Editing a minibinder against Stage 0 sporulation protein A homolog

The target was Stage 0 sporulation protein A homolog.

Target sequence: MSIRAIVVDNSEELLEKITRILREMEDVELCGSFGEAIAAIQYVKENPVDIVFSDVVMPDISGITLASKIYQLPDPPEVVLLSGIPGFSLEAWKIRAFGFIIKPYTRMQIVDMLNRYRCERDARKAL

Starting binder: NREDEVLAIIDRMLKLMKEFYEKFKDAEYLKEVLAEFMEAFKNDDLERMKEIYEEFKEYAEAQ

Predicted starting complex, target first:
Amino acid sequence: MSIRAIVVDNSEELLEKITRILREMEDVELCGSFGEAIAAIQYVKENPVDIVFSDVVMPDISGITLASKIYQLPDPPEVVLLSGIPGFSLEAWKIRAFGFIIKPYTRMQIVDMLNRYRCERDARKAL
Amino acid sequence: NREDEVLAIIDRMLKLMKEFYEKFKDAEYLKEVLAEFMEAFKNDDLERMKEIYEEFKEYAEAQ
Repeated sequence: MSIRAIVVDNSEELLEKITRILREMEDVELCGSFGEAIAAIQYVKENPVDIVFSDVVMPDISGITLASKIYQLPDPPEVVLLSGIPGFSLEAWKIRAFGFIIKPYTRMQIVDMLNRYRCERDARKAL
Repeated sequence: NREDEVLAIIDRMLKLMKEFYEKFKDAEYLKEVLAEFMEAFKNDDLERMKEIYEEFKEYAEAQ
């Protein structure tokens, strides 16, 4: 069963990097890549998405605001935040997010996040 | 609404923090500012969040 993913980052270089990583996995369908958070949120409202990889700092709104808006939706995707800001912590923000990765990220950090998603998805199905 | 105002000040703060780090590479100062801002957020203190943002902005512009 494919994992439907989107990527949100205003850097073309970083979008290409994470796109290559995601496309190496046969069970991942990359449904879109977005340079702006608002466009990504609109896509999630209109299309099925399982997981979102989003930068924290973007020109329109932050990944914090993006995650807040997405988790208000019915049956929302999981959100993974990518941050270059030192000292950033999900616990400190009191925000729902599936995961958090400090930039610069490695291929293995993305792979590990997807493995965690697979495990949690499979655990939900067993209930 | 209040939640939108909180998210907006967070958006502005994070953007300013990224710009500051890219320019000055002062991770220690950013960690201190972030800790103070996060404490205000945890206390639901929007006015304090705005004060911290303005103080940081003034500091950053003076550098």

All structures and binding outcomes described here came from a prediction model, and none was measured.

The first variant combined D11V and M38N. On the binder's first helix, D11 lay against target I61 and S62 and hydrogen-bonded to S62, its backbone and T65. On the second helix, M38 touched target A92 and W93. Predicted binding dropped sharply. The model found no reliable placement for the binder, plausibly because valine cannot make the aspartate's hydrogen bonds, though M38N may have contributed.

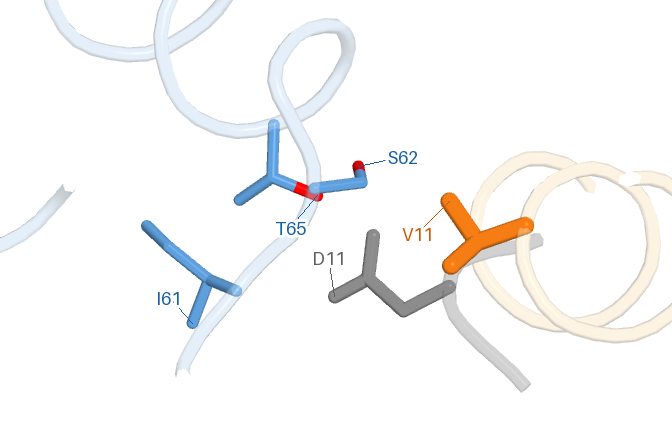
D11V beside target I61, S62 and T65, with the old side chain gray, the new one orange and target residues blue. In every panel, a dashed line is a polar contact in that particular model; the description keeps to bonds found in a majority of the models.

Next came K18L and L30F, at binder positions that touched target V57 and P86, respectively. Carrying both, the binder was predicted to bind worse than the incumbent, still the starting design. L18 kept the V57 contact, but F30 had no stable partner, and binder A27 and K31 lost target P86. The bulky ring may have fitted poorly there, although neither edit was tested alone.

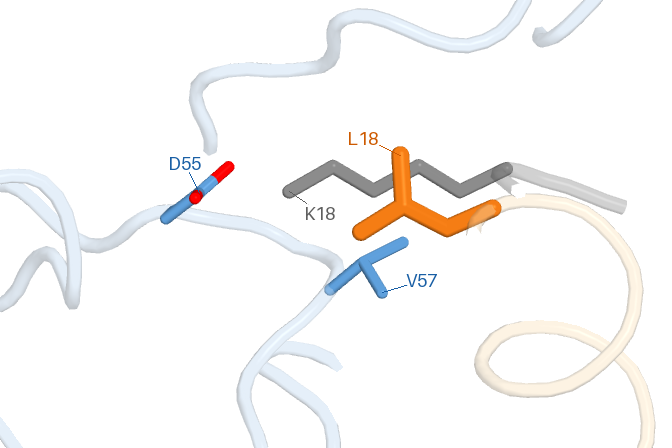
K18L with target D55 and V57.

Y21F removed the hydroxyl from a binder ring resting on target P86, while Y59H changed a third-helix residue with no consistent target contact. The model suggested higher affinity, and this variant became the incumbent. F21 still rested on P86, and H59 remained uninvolved. A plain aromatic ring may suit the nonpolar proline, but the unchanged contacts did not explain the gain or assign it to either edit.

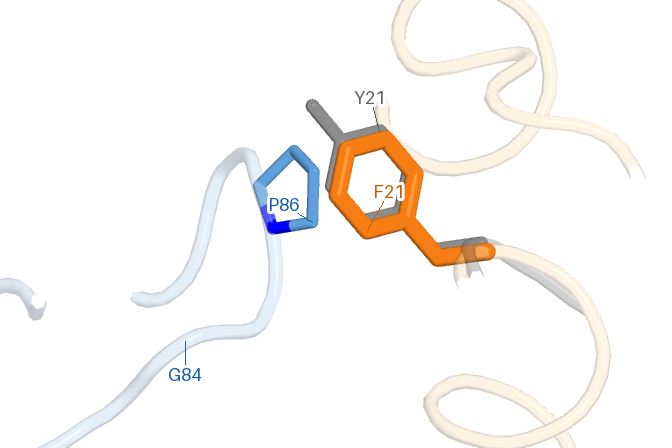
Y21F near target G84 and P86.

D11R replaced the aspartate bonded to target S62 and T65, and K42Q replaced a lysine that now touched target A92. The variant's predicted grip loosened greatly, and no dependable binding arrangement emerged. Long, positive arginine was probably a poor substitute for a short hydrogen-bond acceptor, though the share owed to K42Q was unknown.

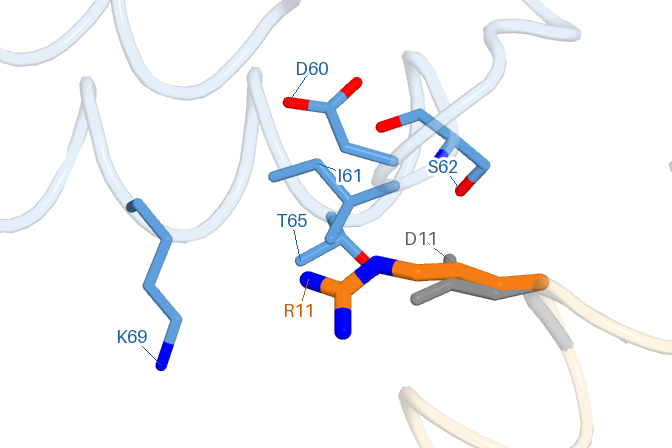
D11R, laid onto the earlier design's pose, with target D60, I61, S62, T65 and K69.

Another variant paired D4E with F21R. In the incumbent, D4 only grazed target K69, and F21 lay on target P86. The model flagged a large affinity loss and could not place the binder with confidence. Putting a charge where a ring had covered proline seemed a likelier cause than lengthening an acid, but the two effects were not separated.

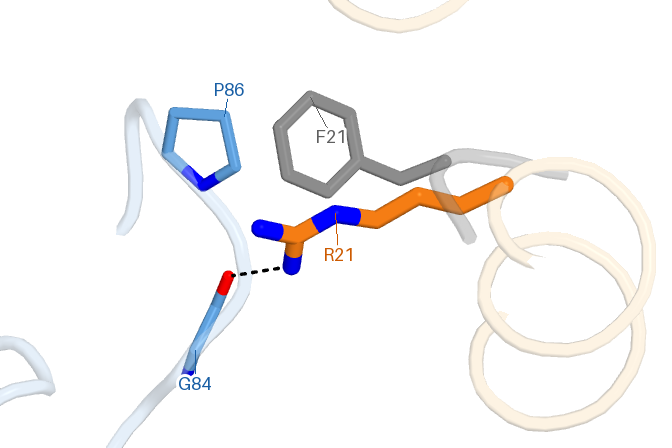
F21R near target G84 and P86.

D11A, made alone, trimmed the binder side chain that met target I61, S62 and T65 to a methyl group. Binding fell steeply, per the model, again without a trustworthy pose. Alanine is too small to be a likely source of clashes, so the loss pointed to the missing carboxylate and its hydrogen bonds.

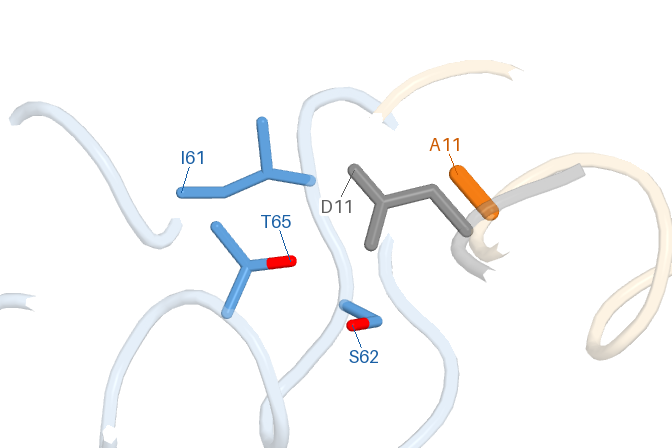
D11A with target I61, S62 and T65.

L14I reshaped a first-helix leucine nestled against target I85, F88 and W93. With this edit, the binder was expected to bind worse than the incumbent. I14 kept F88 but exchanged the other two for target V56, V57, S62 and I64. Isoleucine branches closer to the backbone, so shape apparently mattered here as well as hydrophobicity.

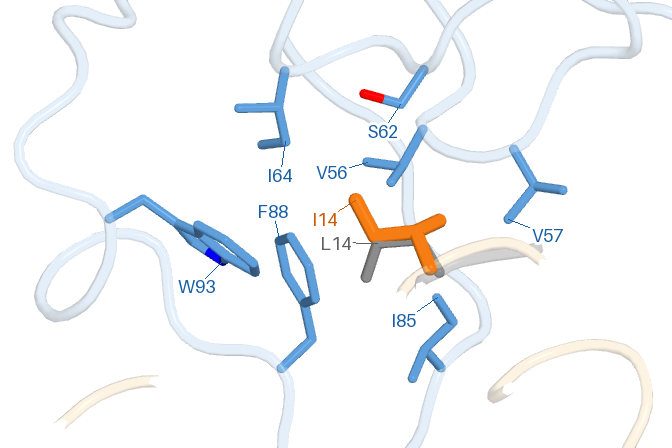
L14I among target V56, V57, S62, I64, I85, F88 and W93.

F41E put an acid in place of a second-helix ring that leaned on target W93. The model suggested that affinity rose, and the edit joined the incumbent. E41 still touched W93, and also lay against target K94 and hydrogen-bonded to its backbone. Glutamate probably helped by keeping some packing while adding a polar link that the ring could not offer.

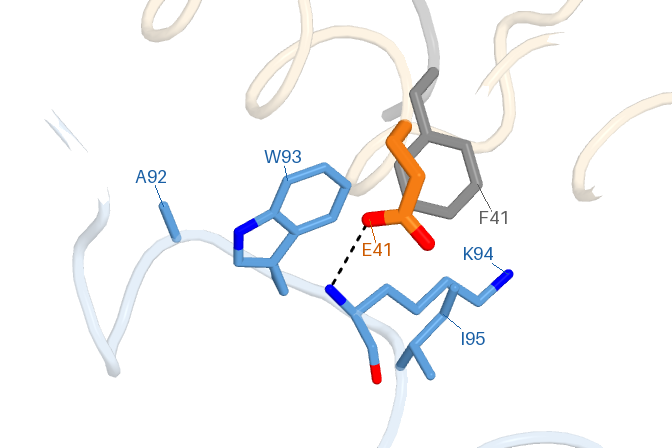
F41E beside target A92, W93, K94 and I95.

M17A shortened a first-helix methionine in contact with target I85. The computed grip neither tightened nor loosened, so the incumbent kept M17. A17 still reached I85, and binder L30 gained a contact with it, while binder L34 lost target F88. The long side chain seemed dispensable in this design, perhaps because the small packing changes balanced out.

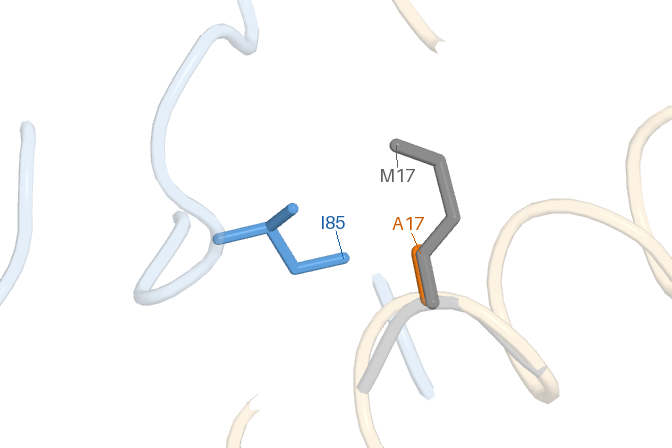
M17A next to target I85.

L30I and F37R came together on the second helix, where L30 touched target P86 and F37 touched target W93. The model flagged a large affinity gain, and both edits were carried forward. The binder shifted: I30 settled on target I85, and R37 formed a salt bridge with target E91, despite sitting near the like charge of target K94.

Elsewhere, binder L14 traded target I85 for I64 and E91, and binder K15 reached target V57. Binder I10 left target W93, and binder A27 left target P86. The new charge pair may have favored this seating, though neither edit could take the credit alone.

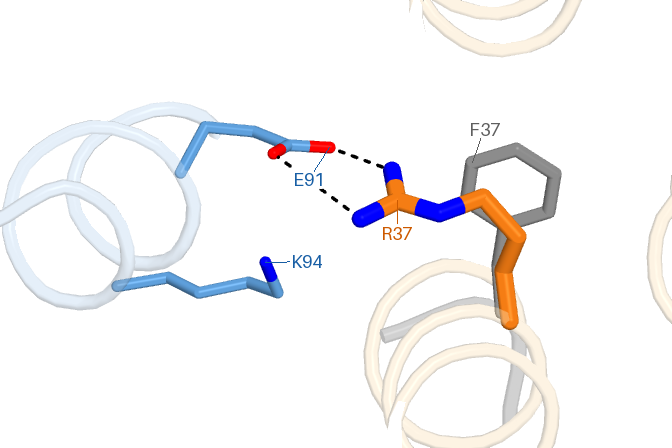
F37R with target E91 and K94, the old binder laid onto the new pose.

K15L and M38A followed. In the new incumbent, K15 touched target V57, and M38 stretched across target L90, E91 and K94. Modelled binding dropped heavily. L15 retained V57, but A38 touched only target A92 as the binder moved. Binder I10 and L34 returned to target W93, while binder L14 lost target E91. The methionine's reach may have supported the incumbent's seating, although K15L could also have hurt.

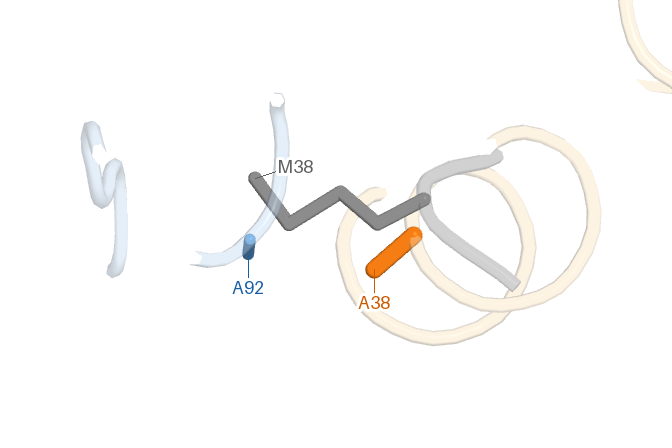
M38A with target A92, the old binder laid onto the new pose.

D11V then appeared by itself, at an aspartate that still touched target I61 and bonded to S62 and T65. Carrying it, the binder was predicted to bind far worse than the incumbent, and its placement became uncertain. Valine alone was thus enough for a large loss, suggesting that these hydrogen bonds anchored the binder both before and after its shift.

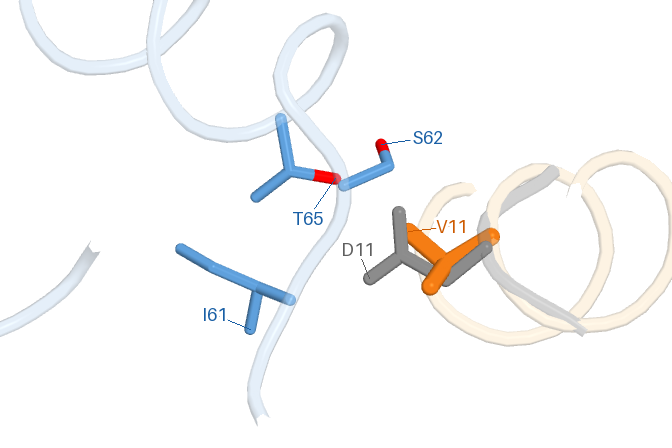
D11V, laid onto the earlier design's pose, with target I61, S62 and T65.

L14R introduced a charge where the binder's leucine sat against target I64, F88 and E91. The model put affinity far lower than before and produced no convincing pose. Although E91 offered an opposite charge, the surroundings were largely nonpolar, and burying a long, charged side chain there was probably too costly.

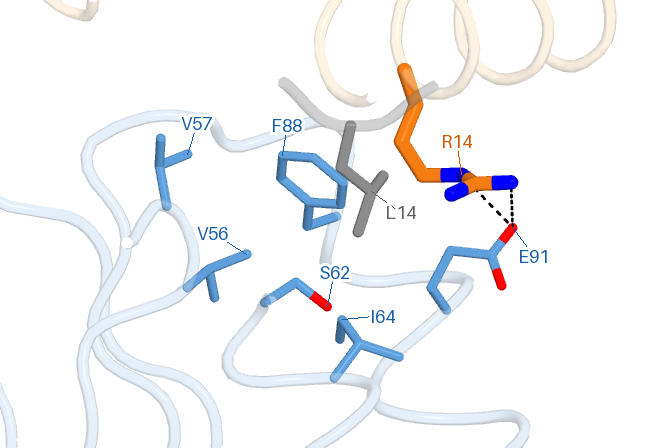
L14R among target V56, V57, S62, I64, F88 and E91.

F21M and E41D changed the binder ring lying on target I85 and P86 and the glutamate that packed against and salt-bridged target K94. The predicted grip loosened markedly. In a shifted pose, M21 merely brushed I85. D41 kept the salt bridge and made a backbone hydrogen bond to K94, but sat near the negative target E91. Binder E3 and D4 lost their links to target Q72 and K69. Poorer packing, charge repulsion or both could have been responsible.

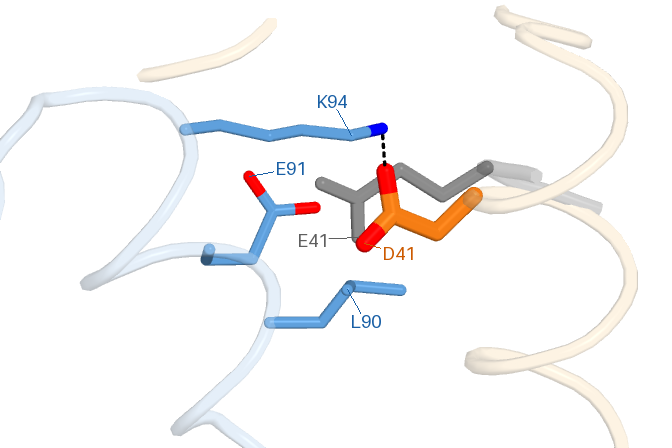
E41D with target L90, E91 and K94, the old binder laid onto the new pose.

L14Y enlarged the leucine touching target I64, F88 and E91, and R37S removed the arginine paired with E91. The prediction flagged a large affinity loss, with no reliable structure to inspect. Tyrosine may have crowded the leucine's site, and serine could not form a salt bridge, so either edit might have done the damage.

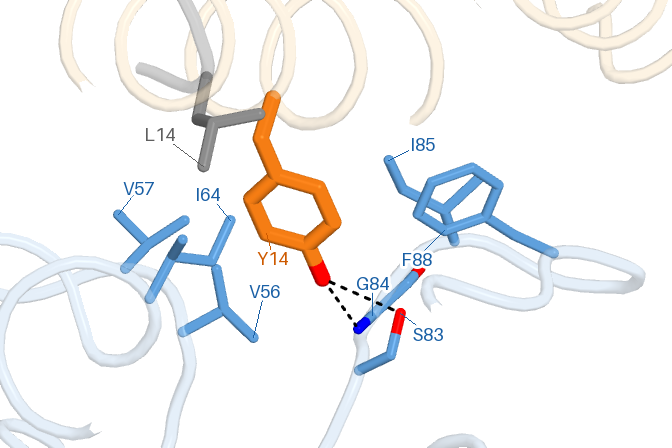
L14Y with target residues including V56, V57, I64, I85 and F88.

E41F restored the original ring in place of the glutamate paired with target K94. Binding dropped substantially, per the model. F41 touched target L90, E91 and K94, but the salt bridge was gone and the binder moved. Binder E3, D4 and D11 lost contacts with target Q72, K69 and I61, respectively. Together with F41E, this suggested that a polar link to K94 was worth more here than aromatic packing.

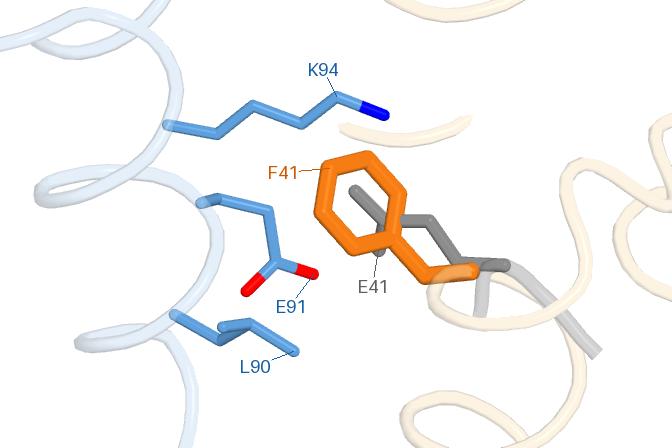
E41F with target L90, E91 and K94, the old binder laid onto the new pose.

The best design overall carried Y21F, L30I, F37R, F41E and Y59H. It was predicted to bind far better than the starting design, with a confidently modelled interface.

Final binder: NREDEVLAIIDRMLKLMKEFFEKFKDAEYIKEVLAERMEAEKNDDLERMKEIYEEFKEHAEAQ

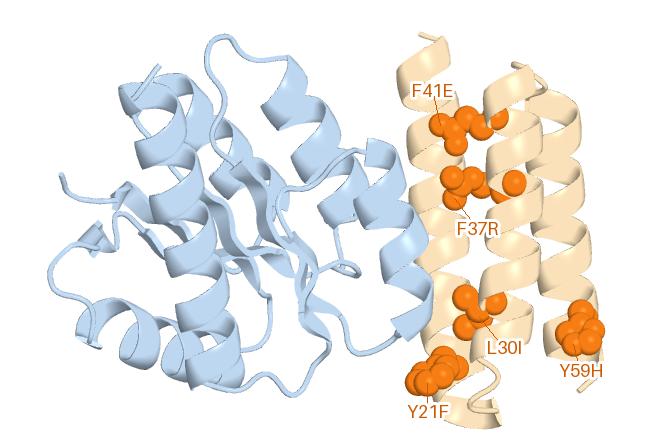
The whole final complex, with the target pale blue, the binder pale orange and side chains that differ from the start as orange spheres.

On the binder's first helix, the predictions favored aspartate at 11, hydrogen-bonded to target S62 and T65, and leucine at 14, fitted against target I64 and F88. Every replacement tried at either position fared worse. Phenylalanine at 21 covered target I85 and P86, and acids at 3 and 4 met target Q72 and K69, though their individual contributions were not isolated.

On the second helix, the predictions favored complementary charges: glutamate at 41 for target K94, and arginine at 37 for target E91, the latter introduced together with isoleucine at 30 against target I85. Binder L34 and M38 supplied nonpolar packing around target L90. The clearest things to avoid were losing the aspartate at 11, putting isoleucine or arginine at 14, and returning to phenylalanine at 41. Paired edits also cautioned against giving up the ring at 21 or shortening the side chains at 37, 38 and 41.